Tuning a nanobody against the UPF0102 protein H0V37_12495

The target is the UPF0102 protein H0V37_12495 from the Terrabacteria group, or possibly one domain of it. The site is a helical surface with neighbouring loops and a strand.

Target sequence: MATARPSTDFGRHGEDLARTFLESLGYGFIARNWHCRAGEIDLIMRDGTEIVFVEVKTRHGERAGRAEDAVSRSKSRKLLAAGEWYIMKHPENHDVIWRCDLVAITVSPGRRPDIAHFVNAIVTG

Starting nanobody (VHH), 115 residues: QLQLVESGGGLVQAGGSMRLSCAASRNIGNMVVGWHRQAPGKQRELVAKIFEDLTYYADSVKGRFTISRDNTKNTVYLQMNSLKVEDTAVYYCAARKTSSGYYYWGQGTQVTVSS

Co-folded model of the target and the binder:
Amino acid sequence: MATARPSTDFGRHGEDLARTFLESLGYGFIARNWHCRAGEIDLIMRDGTEIVFVEVKTRHGERAGRAEDAVSRSKSRKLLAAGEWYIMKHPENHDVIWRCDLVAITVSPGRRPDIAHFVNAIVTG
Amino acid sequence: QLQLVESGGGLVQAGGSMRLSCAASRNIGNMVVGWHRQAPGKQRELVAKIFEDLTYYADSVKGRFTISRDNTKNTVYLQMNSLKVEDTAVYYCAARKTSSGYYYWGQGTQVTVSS
Repeated sequence: MATARPSTDFGRHGEDLARTFLESLGYGFIARNWHCRAGEIDLIMRDGTEIVFVEVKTRHGERAGRAEDAVSRSKSRKLLAAGEWYIMKHPENHDVIWRCDLVAITVSPGRRPDIAHFVNAIVTG
Repeated sequence: QLQLVESGGGLVQAGGSMRLSCAASRNIGNMVVGWHRQAPGKQRELVAKIFEDLTYYADSVKGRFTISRDNTKNTVYLQMNSLKVEDTAVYYCAARKTSSGYYYWGQGTQVTVSS
């Protein structure tokens, strides 16, 4: 059961936008808000035979630094570890190719949301 | 660079036990470490892997093999019990960072199970 917070309407809207966007590209939905001891994953999608762990970043308007600029080394490491946890817990996927993408969403008053998709943008270094 | 050195292979009778060791030249506690094997005429296959406290085993070895690690020695082990002739293979230690497609491989150690 997903846990709601006061700011989750904005973040949930961003995640819904990201999911809809990725589905329009032909991705299949697997799960959202997946948690483990290593961290959490906003969206889990399938791109053909690949599993895609998606970090969703949503921001109001144009701020100093773009949404994609906010993913720290620490957060990247946690997402990658959480991805490995997901694969380990779903052993039917032990040999699957997987990656971590970033979807950056900018919401501005009176404008359509700006959605940027960065394939394989979150890597170990 | 990371170097991996396997040891512990050899000849053993069916039903016997053997422990393989994979010594790493650096800390591997944050890596996915696994054992793979290649039997004559077969493709290399994953046998077992470990990441943090999670483990995975191929169906053919589940219940007989145990992967473990000692991070203080930068070493990963494969305890092989109830060995079968079908377990005969060269066993390779492999490690990678999470999500990385690049694997560091050891040289391999021969395990031969005689009937």

Numbering is sequential along each chain and follows no antibody scheme. All structures and effects on binding are computed, not measured.

The target offers Leu80, Ala81, Glu84, Trp85, Met88 and Lys89 on the helical surface, Trp98 and Arg99 on the strand, and Arg37, Ala38, Pro91, His94 and Thr124 in loops. The nanobody meets it mainly through CDR2 and CDR3. Each candidate is made from the running best, initially the starting design, and compared with it.

Problem: What happens when I50Y and T55I are made together in CDR2?

Solution: Predicted affinity decreases, and the starting design stays. Both original residues only graze target Met88. Binder Ile55 does the same, Tyr50 finds no stable partner, and nearby Lys49 loses its hydrogen bond to the target's His94 backbone. The added bulk may disturb the loop without improving its fit.

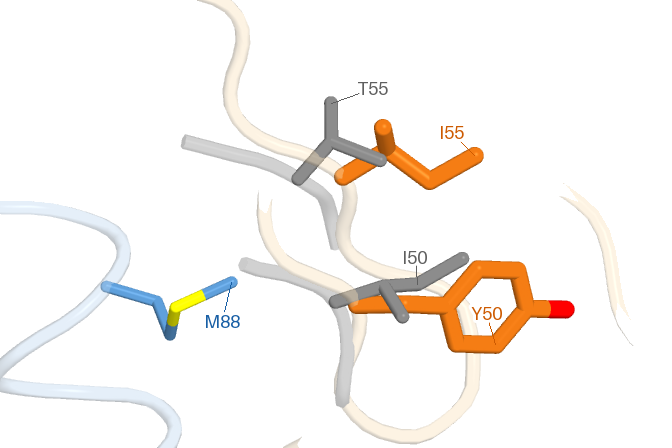
I50Y and T55I near target Met88, with old side chains gray, new ones orange and target residues blue. Only one of the repeated predictions is pictured each time, with dashes for its possible hydrogen bonds; some don't hold up in repeat predictions, and the text doesn't count them.

Problem: How does K49Y in CDR2 fare?

Solution: It is expected to reduce affinity greatly and is dropped. Binder Lys49 lies against target Met88 and hydrogen-bonds to the His94 backbone. The candidate cannot be placed reliably, so it is only an inference that a rigid ring fits poorly where the flexible lysine sits.

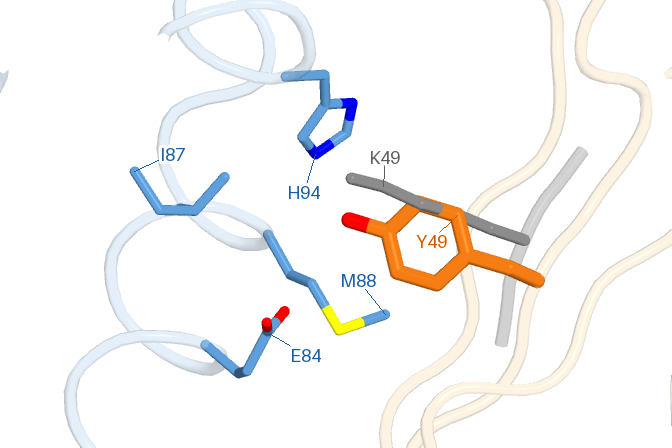
K49Y with target Glu84, Ile87, Met88 and His94.

Problem: What does lengthening a CDR2 acid with D53E do?

Solution: Predicted affinity increases, making this the running best. Binder Glu53 keeps the aspartate's salt bridge to target Arg37 and also rests against target Trp85. The extra methylene probably lets one side chain serve both the charge and the ring.

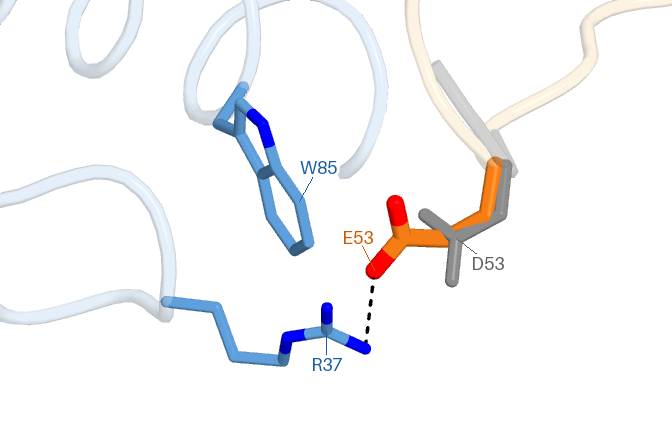
D53E with target Arg37 and Trp85.

Problem: What follows from Y56A in CDR2?

Solution: Predicted affinity is lower, so the binder keeps Tyr56. Its ring covers target Pro91 and His94, with a hydrogen bond to the histidine. Alanine merely brushes target Met88, and a new contact from binder Leu46 to His94 apparently does not compensate.

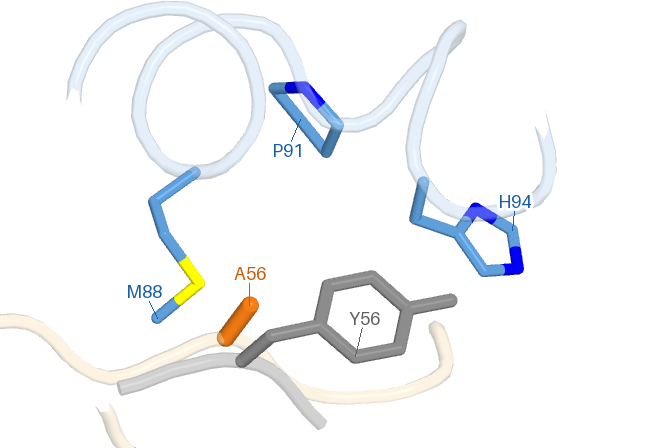
Y56A with target Met88, Pro91 and His94.

Problem: In CDR3, R96E reverses a charge and T98P stiffens the backbone. What is their joint effect?

Solution: The pair is expected to enhance affinity, and both changes are carried forward. Binder Arg96 gives up its salt bridge to target Glu84, and Glu96 has no lasting contact. Where binder Thr98 meets target Leu80, proline also reaches target Glu84 and Trp98. Broader packing may outweigh the lost bridge, though this candidate cannot separate the changes.

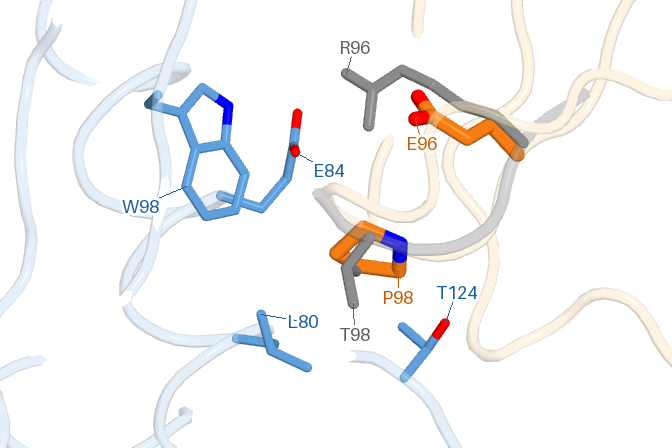
R96E and T98P with target Leu80, Glu84, Trp98 and Thr124.

Problem: How do K97G and S99N act together in CDR3?

Solution: Predicted affinity decreases sharply, and the pair is discarded. In the running best, binder Lys97 leans on target Thr124 and binder Ser99 on target Trp98. The candidate has no dependable bound arrangement. Glycine may loosen the loop, but either change could be responsible.

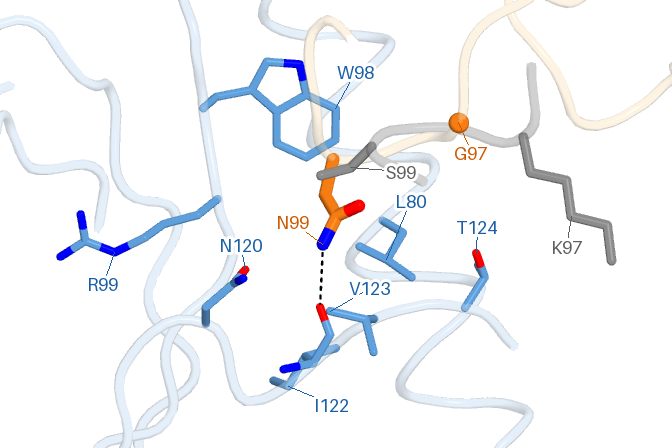
K97G and S99N with target residues including Leu80, Trp98, Arg99 and Thr124.

Problem: What if I50Y is paired with Y56S in CDR2?

Solution: Predicted affinity is much lower, and neither is kept. Binder Tyr50, like isoleucine, only skims target Met88. Binder Ser56 meets Met88 and still hydrogen-bonds to target His94, but lacks the ring's packing against Pro91 and His94, while binder Glu53 leaves target Trp85. These losses seem to outweigh gains that include a salt bridge from binder Lys49 to target Glu84.

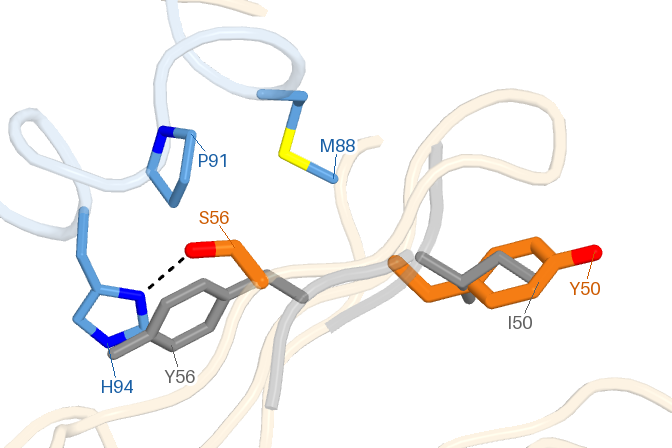
I50Y and Y56S with target Met88, Pro91 and His94.

Problem: What is the effect of F51G in CDR2?

Solution: The change is expected to reduce affinity severely, so Phe51 stays. This binder ring spans target Ala81, Glu84 and Trp85. Glycine probably leaves that stretch of helix uncovered, although the candidate's placement is too uncertain to show it.

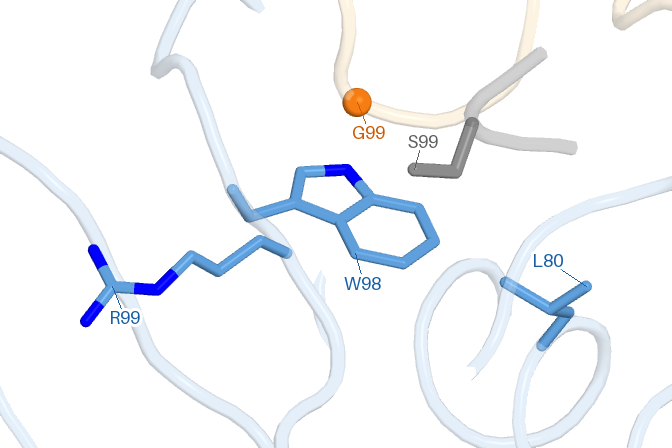
F51G laid onto the earlier design's pose, with target Ala81, Glu84, Trp85 and Met88.

Problem: How does CDR3 respond to P98G?

Solution: Predicted affinity decreases steeply, and proline is retained. Its packing against target Leu80, Glu84 and Trp98 gives way to faint contact with Glu84 and Thr124. Binder Lys97 loses target Thr124, and binder Glu96 comes close to the like-charged Glu84. Proline likely supplies both a nonpolar surface and a defined loop shape.

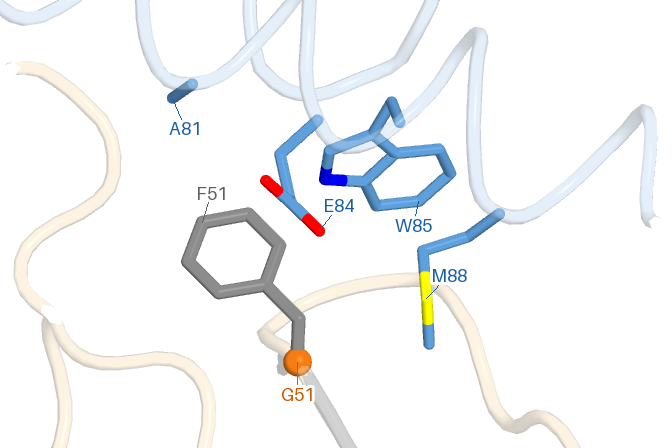
P98G



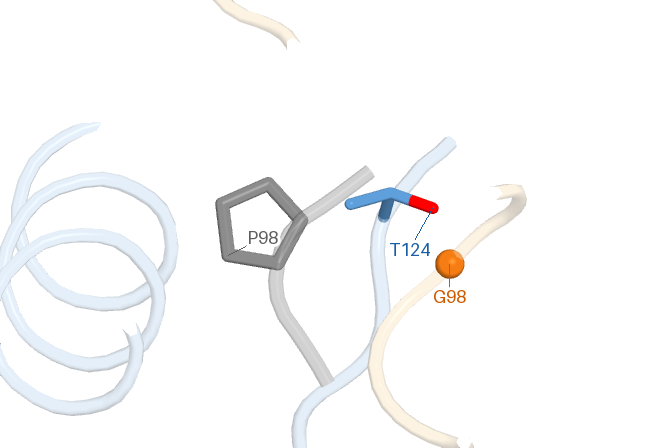
Problem: What does V32K do in CDR1?

Solution: Predicted affinity is lower, so valine remains. Both binder residues sit against target Glu84, and lysine adds a salt bridge to it. The contacts do not explain the loss, though confining a long, charged side chain may cost more than the bridge returns.

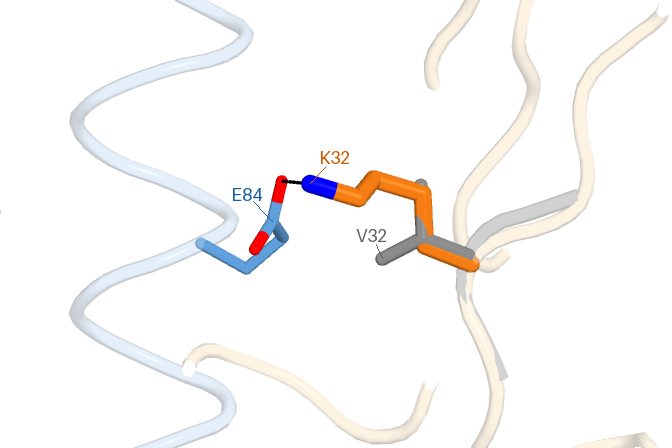
V32K with target Glu84.

Problem: What comes of making CDR3 more hydrophobic with S99I?

Solution: Predicted affinity is far lower, and the change is set aside. Binder Ser99 contacts target Trp98, whereas isoleucine reaches target Leu80 and Arg99 as well. Wider contact does not account for the result, but a branched, nonpolar residue may suit the polar backbone of this strand poorly.

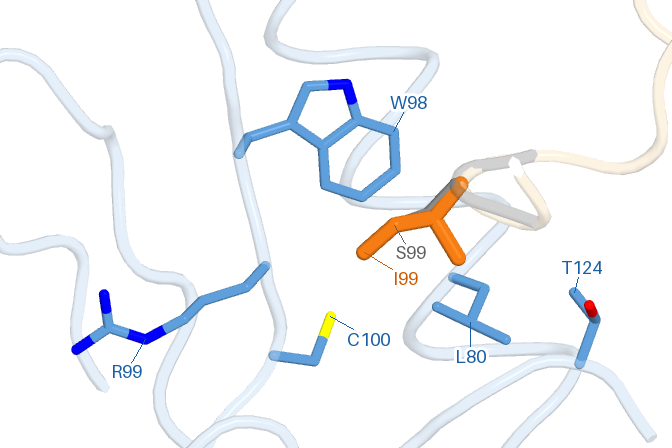
S99I with target Leu80, Trp98, Arg99, Cys100 and Thr124.

Problem: Where does the CDR3 pair P98T and S99G lead?

Solution: Predicted affinity decreases, leaving the running best in place. Binder Thr98 holds target Leu80 and Trp98 but lacks proline's contact with Glu84. Binder Gly99 hardly reaches the tryptophan, and binder Lys97 loses target Thr124. Together the changes may slacken the loop.

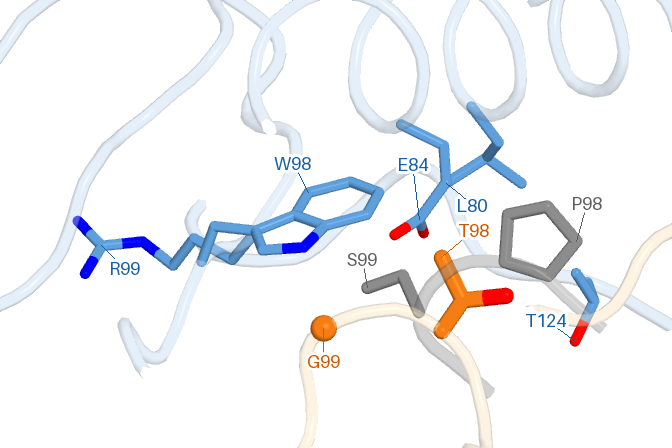
P98T and S99G with target Leu80, Glu84, Trp98, Arg99 and Thr124.

Problem: What does S99N do on its own?

Solution: Predicted affinity is higher, and Asn99 joins the running best. It keeps serine's contact with target Trp98 and adds a hydrogen bond to that residue's backbone, a natural role for an amide. Binder Leu54 gains target Lys89, while binder Ser100 and the Pro98 backbone engage target Thr124. The earlier loss with K97G and S99N therefore points to K97G, at least in that pairing.

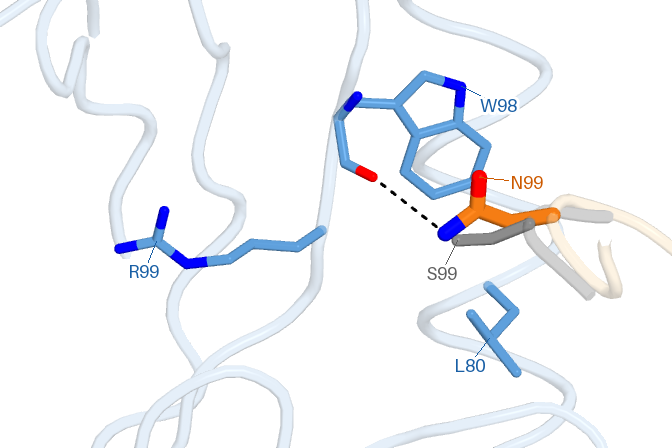
S99N with target Leu80, Trp98 and Arg99.

Problem: What happens when K49L and F51L put leucines into CDR2?

Solution: They are expected to reduce affinity greatly and are not adopted. Binder Lys49 lies on target Met88, and binder Phe51 now covers target Ala81, Glu84, Trp85 and Met88. No trustworthy complex emerges for the candidate. Hydrophobicity alone seems insufficient, but neither change is isolated.

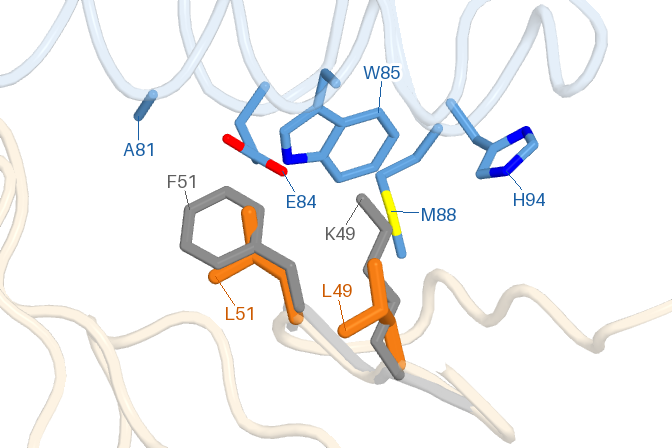
K49L and F51L laid onto the earlier design's pose, with target Ala81, Glu84, Trp85, Met88 and His94.

Problem: How do V32A in CDR1 and E53D in CDR2 fare together?

Solution: Predicted affinity decreases markedly, so both are dropped. Binder Ala32 still meets target Glu84, and binder Asp53 still bridges to target Arg37. However, binder positions 52 and 53 stop packing against target Trp85, and binder Tyr56 loses its hydrogen bond to target His94. The shorter side chains may loosen the wider fit.

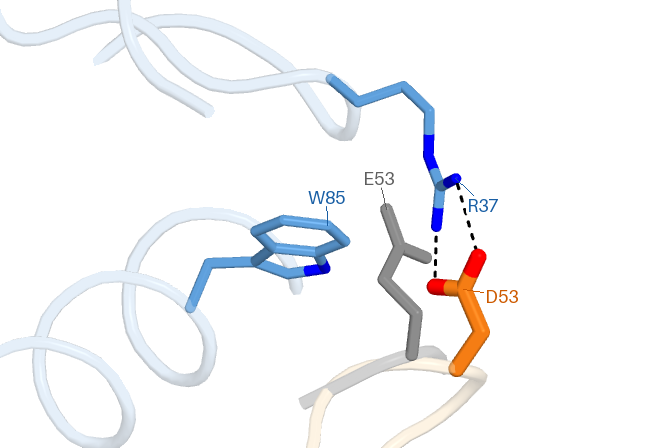
E53D with target Arg37 and Trp85.

Problem: What about V32L in CDR1 with E52I in CDR2?

Solution: Predicted affinity is much lower, and the running best stands. Binder Leu32 only grazes target Glu84 and Met88, where valine sits firmly against Glu84. Binder Ile52 still touches target Trp85 but cannot make glutamate's hydrogen bond to it. Either loss could contribute.

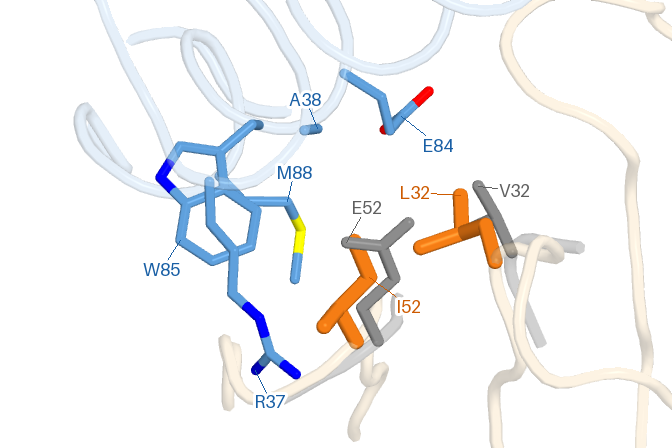
V32L and E52I with target Arg37, Ala38, Glu84, Trp85 and Met88.

Problem: What is the effect of S100G in CDR3?

Solution: It is expected to reduce affinity, so serine stays. Binder Ser100 rests against target Thr124, which glycine scarcely reaches. The missing side chain or added flexibility may be the cause.

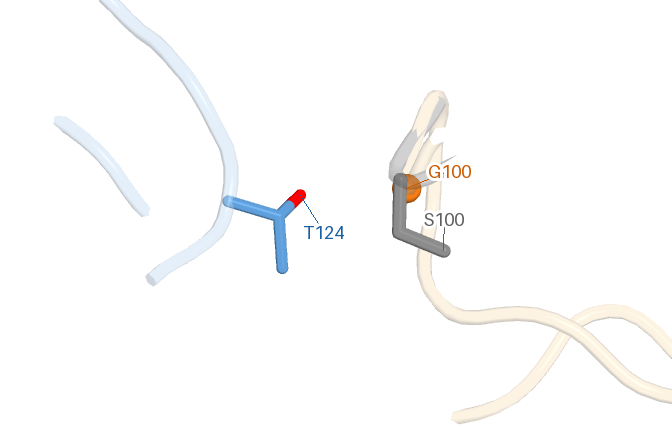
S100G with target Thr124.

The overall best design carries D53E, R96E, T98P and S99N. Its predicted affinity is far higher than the starting design's, and its interface is modelled with confidence.

Final sequence: QLQLVESGGGLVQAGGSMRLSCAASRNIGNMVVGWHRQAPGKQRELVAKIFEELTYYADSVKGRFTISRDNTKNTVYLQMNSLKVEDTAVYYCAAEKPNSGYYYWGQGTQVTVSS

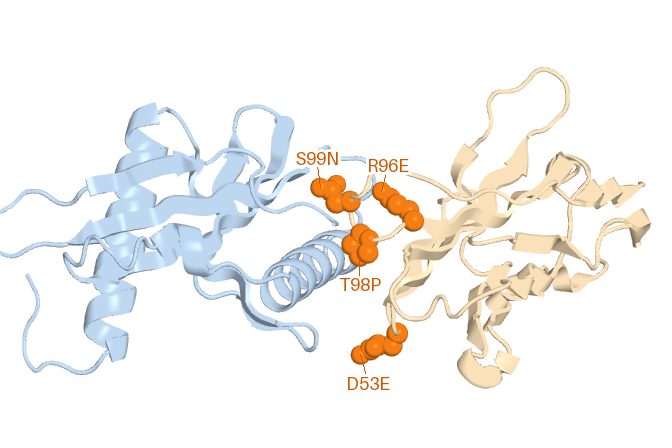
The final complex, with the target pale blue, the binder pale orange and side chains that differ from the start as orange spheres.

The predictions favor a binder that covers the target's helix with closely fitting side chains. Binder Phe51 supplies an aromatic face over target Ala81, Glu84, Trp85 and Met88, supported by the binder's compact Val32, flexible Lys49 and nonpolar Leu54. Binder Tyr56 adds a ring and a hydrogen bond at target Pro91 and His94. Glutamate is favored at binder position 52, where it hydrogen-bonds to target Trp85, and at 53, where it reaches both Trp85 and Arg37.

In the binder's CDR3, the predictions favor a rigid proline at 98 and a small amide at 99 for the target's Trp98 backbone, with binder Lys97 and Ser100 against target Thr124. They disfavor glycine at these contacts, loss of the CDR2 rings and isoleucine at 99. A salt bridge to target Glu84 is no guarantee of higher predicted affinity, and preserving the packing around it appears to matter more.